Side-chain swaps in a nanobody against a DUF5678 protein

The target is a DUF5678 domain-containing protein from Catenulispora, possibly just one domain of it: MITEPLPPLLAAVEHELTRQREEFATRYGMDLDLVAVVDEEAGTVVIAGECLKSWGPRTVLEARISRAGLRSETHAPDMLIVVYPASDQDPA

The starting nanobody, numbered sequentially along its chain: QVQLVESGGGLVQAGGSLKVSCAASGRTSSLPIMAWFRQAPGKEREFVSGIFWDGYTYYADSVKGRFTISRDNTKNTVSLQMDSLKPEDTAVYYCAANSFSYDSSGRPTFKDYWGQGTQVTVSS

This is the structural model for those sequences.
Amino acid sequence: MITEPLPPLLAAVEHELTRQREEFATRYGMDLDLVAVVDEEAGTVVIAGECLKSWGPRTVLEARISRAGLRSETHAPDMLIVVYPASDQDPA
Amino acid sequence: QVQLVESGGGLVQAGGSLKVSCAASGRTSSLPIMAWFRQAPGKEREFVSGIFWDGYTYYADSVKGRFTISRDNTKNTVSLQMDSLKPEDTAVYYCAANSFSYDSSGRPTFKDYWGQGTQVTVSS
């Protein structure tokens, strides 16, 4: 069975969070309080932060995750779940 | 502190094009992101497209390749060019802006601003 390795997924997410935090800080003077944690039971990475309650930071982060070749799902107003795509996410 | 006024909505035939615009006024110096959302009758409001003040753009999958967002920071306007319109695009289109400020404790806070909407109707 093919397993989805969590350490590379976490590393990819941390990379994108670092980029978003840097961009918001340097361009807009905003410190985004975003953290990523592994959910080993679900096999996912969870991003959490109060700024995700606002549509601006949330939609930007979702776009960054998608451009990195990953998929995000809404979990709660201040959270996003990140998964490896089924790359051919087939259900049309 | 920020007021958004949409214009340009109307009735258009399927396959046609329409441009909606949004003028921002008030304290507009700190609007890092502006966007368009839409809401069809009986549906939840959904994201359509967003744009950073430096020109980076992003789109919902359902409108990629058909819609183009643009922004003019000297006029404080954002526009959405909608091509190849379908009846499913019928909705009230809302301009949105996101601003930030620091509270008295020095913590960054986000504020969401919304316009009143402009109706776009695509007839078959």

Every structure here, and every gain, loss or tie in binding, is a computed estimate rather than a measurement.

Problem. The starting design is the current lead, and remains so until a variant beats it. Its CDR1 residue Pro32 rests against the target's Tyr28. Does P32L compromise predicted binding?

Solution. Yes, it does. Leucine still reaches the target's Tyr28, so the contacts do not explain the loss. Proline's rigid ring may help hold the loop in shape.

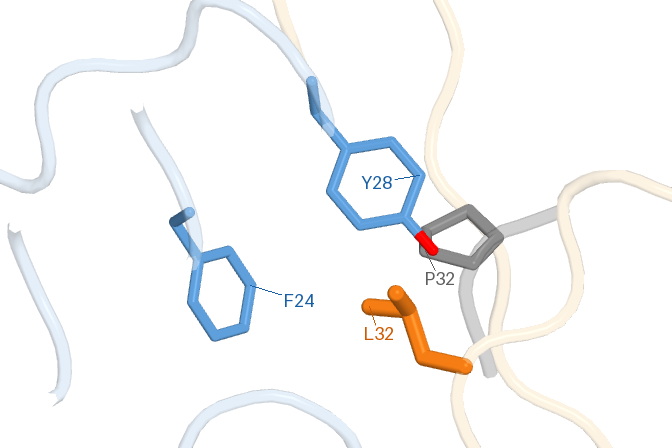
P32L beside the target's Phe24 and Tyr28, with the old side chain gray, the new one orange and target residues blue. Each close-up shows one of several predicted models, with close polar atoms joined by dashes; the discussion ignores those that don't recur across predictions.

Problem. In the binder's CDR3, Ala97 grazes the target's Trp55, and Thr109 has no lasting contact. Would A97V+T109P be a step backward?

Solution. Yes, predicted binding worsens sharply, and no reliable bound arrangement emerges. Valine adds bulk and proline restricts the backbone, so either could distort the loop.

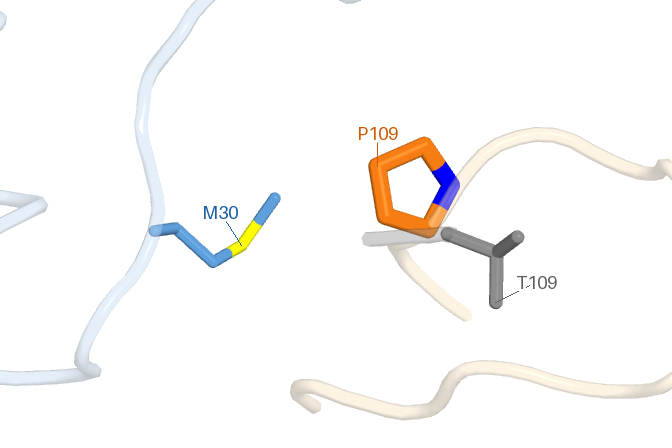
T109P with the target's Met30.

Problem. Asn98 in the binder's CDR3 hydrogen-bonds to the target's Ser54 and lies against its Trp55 and Gly56. A colleague thinks N98R would bind more poorly than the current lead. Is that true?

Solution. The prediction agrees, by a wide margin, and the binder's placement becomes uncertain. A long, positive side chain probably suits this spot poorly, since backbone NH groups at the start of a helix tend to prefer hydrogen-bond acceptors.

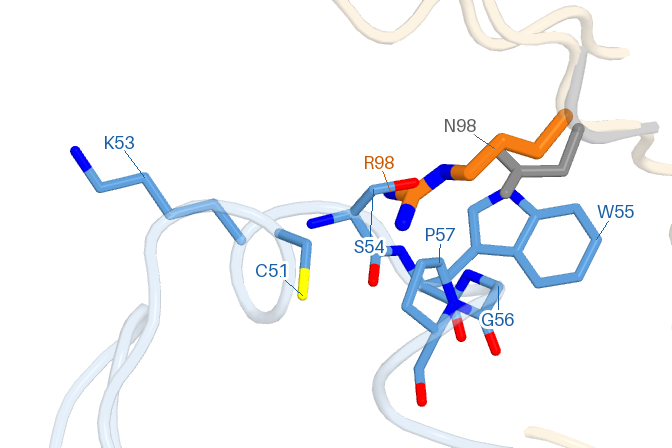
N98R, laid onto the earlier design's pose, near the target's Ser54, Trp55, Gly56 and Pro57.

Problem. N98D replaces the same binder asparagine, the partner of the target's Ser54, with an acid of similar size. Which is expected to bind more strongly, the variant or the current lead?

Solution. The current lead, by far. The variant has no trustworthy modelled pose. Aspartate cannot donate a hydrogen bond as asparagine can, and its short reach may leave the charge buried without good partners.

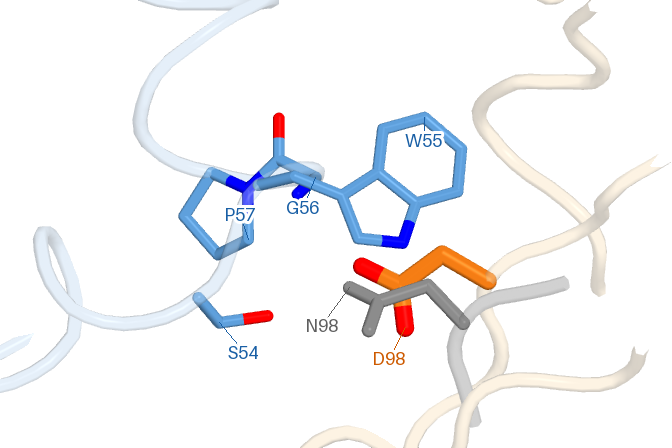
N98D with the target's Ser54, Trp55, Gly56 and Pro57.

Problem. The binder's Tyr56, in CDR2, leans on the target's Arg67, while its Phe100, in CDR3, touches the target's Tyr28 and Met30. With Y56F+F100W, is binding tightened or loosened?

Solution. Seemingly neither, as modelled. The new Phe56 only brushes the target's Glu23, Arg27 and Tyr28. Trp100 keeps the contact with Met30, and the binder's Pro32 loses its contact with Tyr28. Both swaps preserve an aromatic ring, which may be why the pair is tolerated.

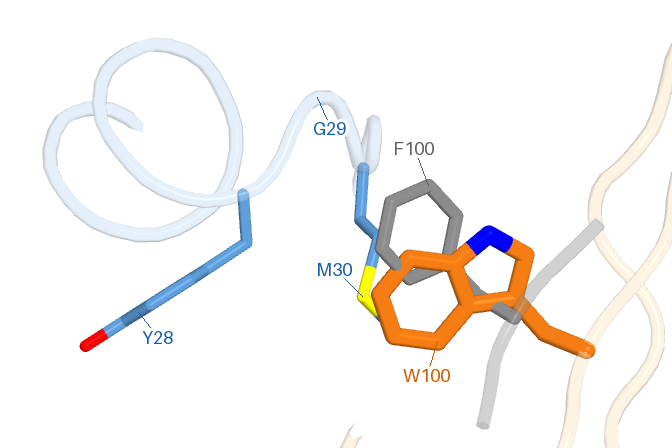
F100W with the target's Tyr28, Gly29 and Met30.

Problem. The binder's Phe52, in CDR2, touches the target's Val60. Its Phe110, in CDR3, nestles among the target's Met30, Leu32, Cys51, Ser54 and Pro57. Does F52K+F110L compromise binding?

Solution. Yes, severely in the prediction, which finds no convincing complex. Lysine brings a charge to a greasy surface, and leucine offers less bulk than phenylalanine. Either could contribute.

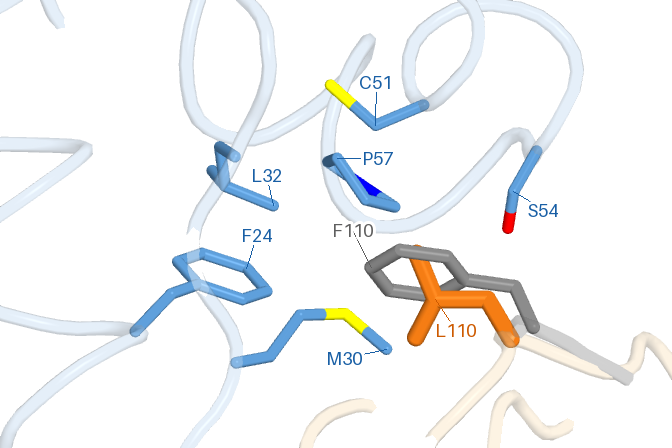
F110L among the target's Met30, Leu32, Cys51, Ser54 and Pro57.

Problem. F100I removes the binder's ring that meets the target's Tyr28 and Met30. Would this be a step backward?

Solution. No, in predicted binding it is more like standing still. Isoleucine touches both residues, although the binder's Tyr102 loses its hydrogen bond to the backbone of the target's Gly29. Position 100 seems content with a nonpolar side chain, aromatic or not.

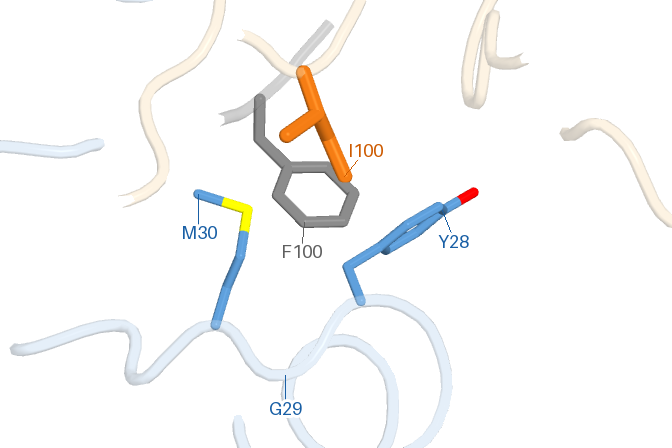
F100I with the target's Tyr28, Gly29 and Met30.

Problem. The binder's Pro32 meets the target's Tyr28. Its Tyr58, in CDR2, hydrogen-bonds to the target's Thr59 and covers Thr59, Val60 and Ala63 along a helix. Is a colleague right to expect poorer binding from P32I+Y58D?

Solution. Yes, predicted binding falls, and the pose is uncertain. A short acid seems a poor cover for that largely nonpolar helix face. However, replacing Pro32 has already proved costly once, so the blame cannot be assigned.

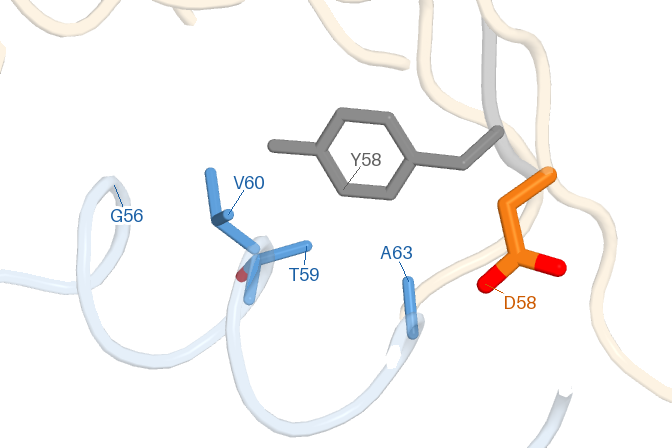
Y58D with the target's Gly56, Thr59, Val60 and Ala63.

Problem. The binder's Phe52 sits on the target's Val60, and its Asp112, in CDR3, hydrogen-bonds to the target's Ser54 and touches Trp55. Rank F52I+D112T against the current lead: which binds more strongly?

Solution. Neither; they look equivalent in the prediction. Ile52 only skims the target's Val60 and Arg64, while Thr112 both touches and hydrogen-bonds to Trp55. The binder's Ile33, Trp53 and Asn98 gain contacts with the target's Pro57, Glu23 and Gly56 backbone, respectively. Meanwhile the binder's Asp54 loses a salt bridge to the target's Arg27, and its Trp114 parts from Trp55. These gains and losses plausibly cancel.

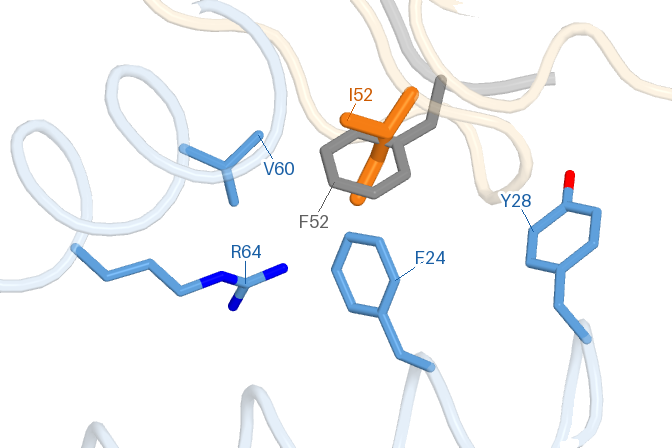
F52I with the target's Phe24, Tyr28, Val60 and Arg64.

Problem. The binder's Ala97 lies just within reach of the target's Trp55, and its Tyr102, in CDR3, hydrogen-bonds to the backbone of the target's Gly29. With A97V+Y102M, is binding tightened or loosened?

Solution. Loosened, by the look of the prediction. Valine still only grazes Trp55, and methionine, lacking a hydroxyl, finds no stable partner. The binder's Tyr58 also slips off the target's Ala63. The lost hydrogen bond could matter, but so could the bulk at position 97.

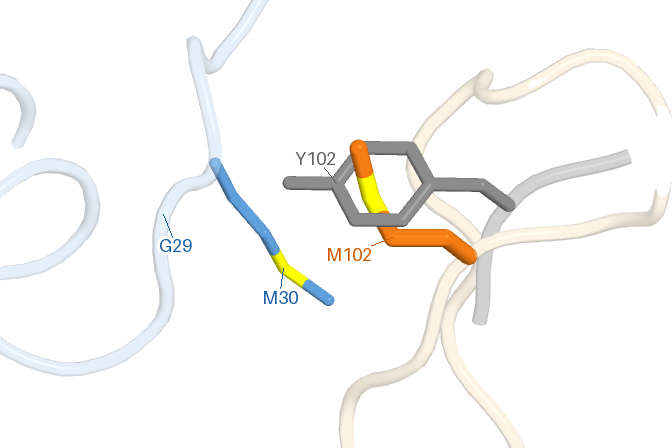
Y102M with the target's Gly29 and Met30.

Problem. Ile33, in the binder's CDR1, presses against the target's Trp55 and Gly56. Does I33R compromise binding?

Solution. Yes, predicted binding drops steeply, and the binder has no well-defined placement. Glycine lets a nonpolar neighbor come close to the helix, and a long, charged arginine probably finds neither room nor enough water there.

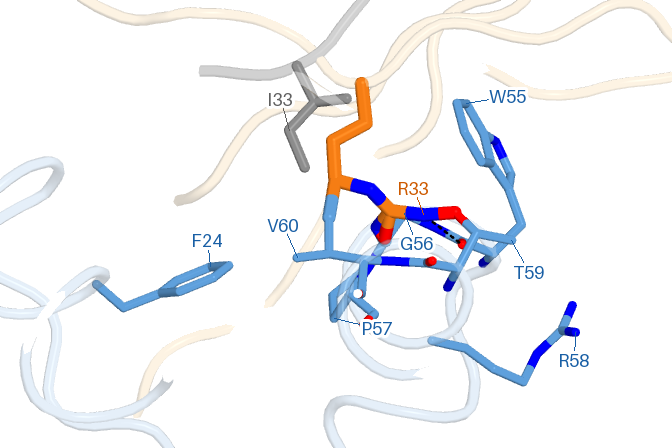
I33R near the target's Trp55, Gly56, Pro57 and Val60.

Problem. The binder's Tyr58 spans the target's Thr59, Val60 and Ala63, and its Asp112 meets the target's Ser54 and Trp55. Each makes a hydrogen bond. Would Y58H+D112N be a step backward?

Solution. Yes, a large one in the prediction, with no dependable pose. Histidine is shorter and more polar than tyrosine, and asparagine removes a charge. Since threonine was tolerated at 112 in another pair, suspicion leans toward position 58, though neither swap is isolated.

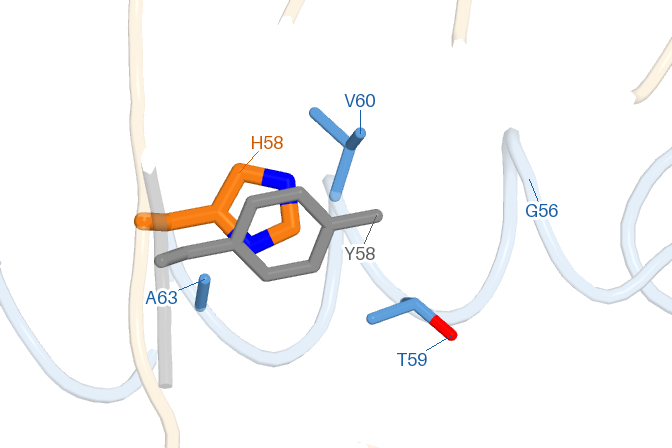
Y58H with the target's Gly56, Thr59, Val60 and Ala63.

Problem. A97V now comes alone, enlarging the binder's alanine at the edge of the target's Trp55. A colleague expects poorer binding than the current lead's. What is your opinion?

Solution. The prediction bears your colleague out. Valine gains no real contact, and the binder's Asp112 loses its hydrogen bond to the target's Ser54, perhaps because the branched side chain nudges the base of CDR3. This swap could therefore explain the loss with A97V+Y102M, while the much larger loss with A97V+T109P suggests that the proline did additional harm.

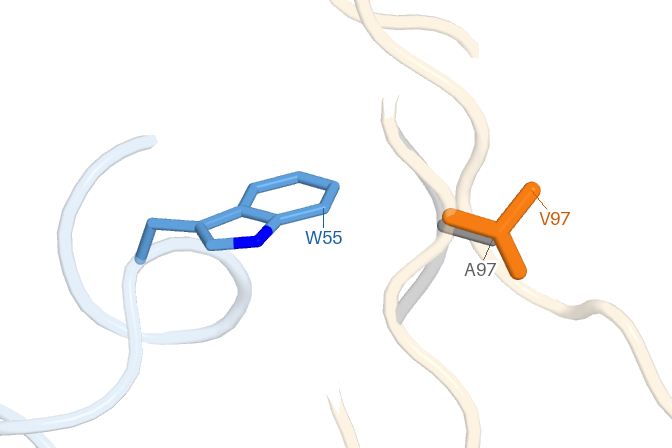
A97V beside the target's Trp55.

Problem. The binder's Trp53, in CDR2, rests on and hydrogen-bonds to the target's Tyr28. Its Asn98 meets the target's Ser54, Trp55 and Gly56. Which binds more strongly, W53I+N98E or the current lead?

Solution. The variant is predicted to be stronger, and it becomes the current lead with both swaps carried forward. Ile53 makes no lasting contact, but Glu98 lies against the target's Trp55 and hydrogen-bonds to the backbone of Trp55 and Gly56. The binder's Phe100 gains the target's Phe24, and its Tyr102 gains Met30 and a bond to the Asp31 backbone, while its Asp112 lets go of Ser54. With one more carbon than aspartate, glutamate may be long enough to cap the start of the helix. Removing the bulky tryptophan could also help, and the two effects cannot be separated.

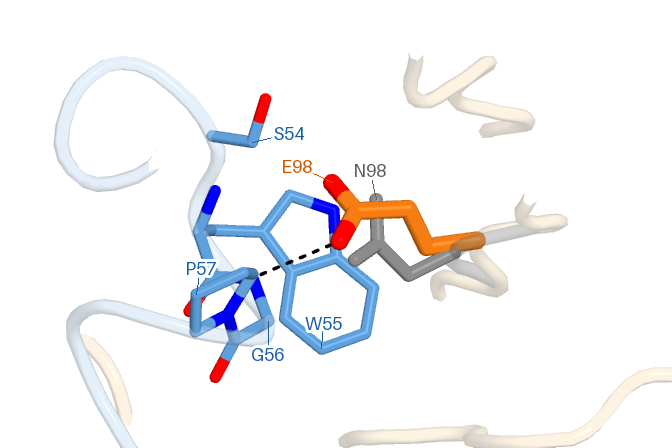
N98E with the target's Ser54, Trp55, Gly56 and Pro57.

Problem. In the current lead, the binder's Phe52 touches the target's Phe24, Tyr28 and Val60, and its Phe110 touches the target's Met30, Cys51, Ser54 and Pro57. With F52L+F110L, is binding tightened or loosened?

Solution. Loosened, as modelled. Leu52 only skims Tyr28 and Val60, and Leu110 retains just Met30 and Pro57. The binder's Phe100 loses the target's Phe24, and its Tyr102 loses Met30 and the bond to Gly29. The smaller side chains probably fill these sites less completely.

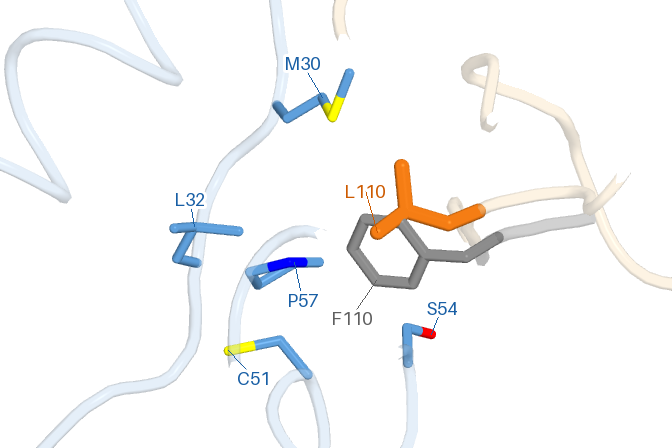
F110L with the target's Met30, Leu32, Cys51, Ser54 and Pro57.

Problem. In the binder's CDR3, Ala96 lies against the target's Trp55, and Pro108 against its Met30. Does A96W+P108S compromise binding?

Solution. Yes, heavily in the prediction, and no credible pose remains. A tryptophan at 96 probably takes up the space that the target's Trp55 needs, though placing a polar serine beside Met30 may also cost something.

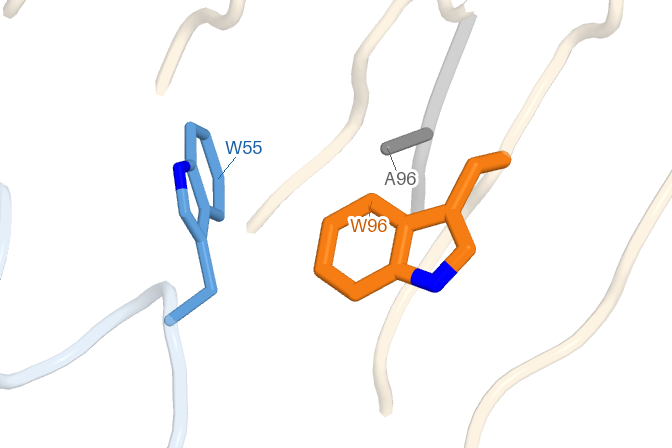
A96W beside the target's Trp55.

Problem. F110L alone trims the binder's side chain that sits among the target's Met30, Cys51, Ser54 and Pro57. Would it be a step backward?

Solution. Yes, predicted binding worsens. Leucine keeps three of those neighbors but misses Cys51. The binder's Tyr102 also loses Met30 and its bonds to the backbone of the target's Gly29 and Asp31. In this lead, the phenylalanine ring seems both to fill the hollow and to steady CDR3 against the target's loop.

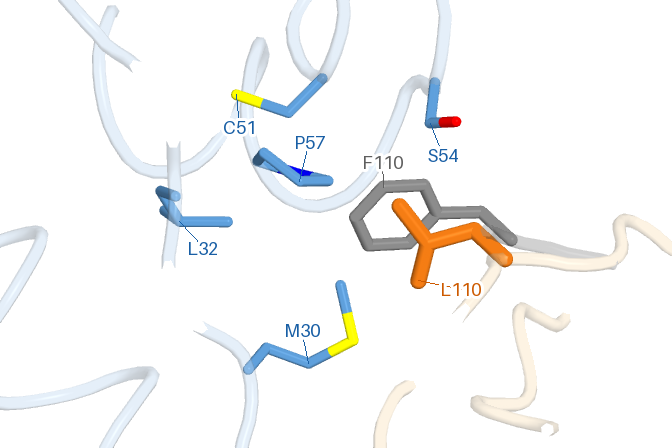
F110L among the target's Met30, Leu32, Cys51, Ser54 and Pro57.

Problem. The binder's Pro108 touches the target's Met30. Is it true, as a colleague thinks, that P108L binds more poorly than the current lead?

Solution. No, it is predicted to bind more strongly, and it becomes the current lead. Leucine keeps the contact with Met30, which the binder's Pro32 now reaches too. The binder's Tyr58 loses the target's Ala63, and its Phe100 loses Phe24 and Tyr28. The contacts alone do not account for the gain, but leucine may fit methionine more snugly or let the loop relax.

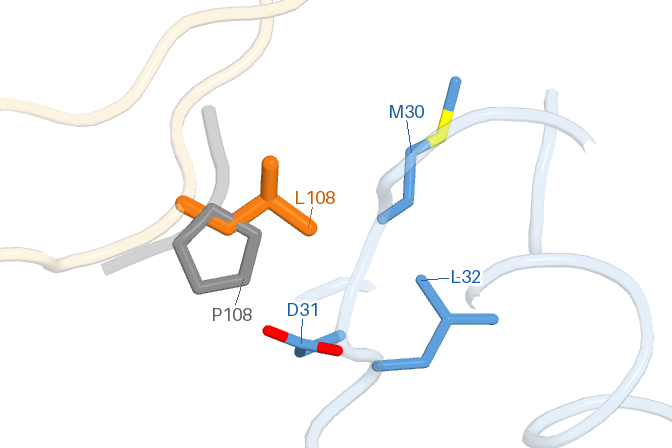
P108L with the target's Met30, Asp31 and Leu32.

Problem. With Leu108 in place, the binder's Phe52 still meets the target's Phe24, Tyr28 and Val60, and its Phe110 still meets Met30, Cys51, Ser54 and Pro57. Rank F52L+F110L against this lead: which binds more strongly?

Solution. Neither; predicted binding is comparable, and the swaps are not kept. Leu52 holds only Tyr28, and Leu110 misses Cys51. The binder's Pro32 and Ile53 now reach the target's Tyr28 and its Ile33 reaches Phe24, while its Asp61 loses a hydrogen bond to the target's Ser66. The new packing may offset the smaller side chains. The same pair was costly before P108L, so a swap's predicted effect can depend on the rest of the binder.

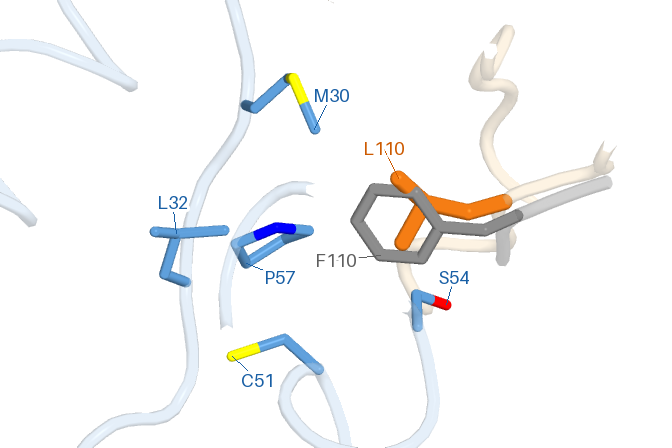
F110L beside the target's Met30, Leu32, Cys51, Ser54 and Pro57.

The best design overall carries W53I+N98E+P108L. It has a confidently modelled interface and is predicted to bind far better than the starting nanobody: QVQLVESGGGLVQAGGSLKVSCAASGRTSSLPIMAWFRQAPGKEREFVSGIFIDGYTYYADSVKGRFTISRDNTKNTVSLQMDSLKPEDTAVYYCAAESFSYDSSGRLTFKDYWGQGTQVTVSS

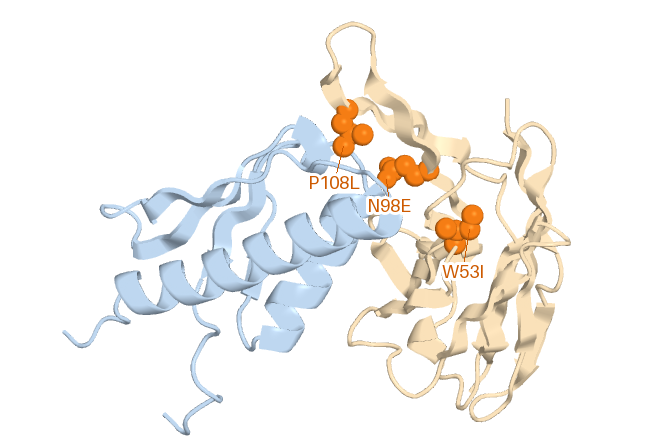
The whole final complex, with the target pale blue, the binder pale orange and the side chains that differ from the start as orange spheres.

The predictions favor a binder that encloses the target's Trp55, here with Ile33, Ala35, Ala96 and the framework residues Phe37 and Trp114. Position 33 appears to need a nonpolar side chain, and 96 and 97 are best left small. At 98 they favor a glutamate that reaches the backbone of the target's Trp55 and Gly56, with the caveat that it was tested only alongside Ile53.

Around the target's Met30, they favor nonpolar side chains: leucine at binder position 108, phenylalanine or isoleucine at 100, and phenylalanine at 110, with Tyr102 bonding to the target's loop backbone. Along the target's helices, the binder's Tyr58 covers Thr59 and Val60, and its Phe52 bridges Phe24, Tyr28 and Val60. Smaller nonpolar residues at 52 and 110 are tolerated only in some combinations.

The predictions disfavor arginine at binder position 33, arginine or aspartate at 98, valine at 97 and leucine in place of Pro32. On the weaker evidence of paired swaps, they also argue against lysine at 52, aspartate or histidine at 58, tryptophan at 96 and proline at 109.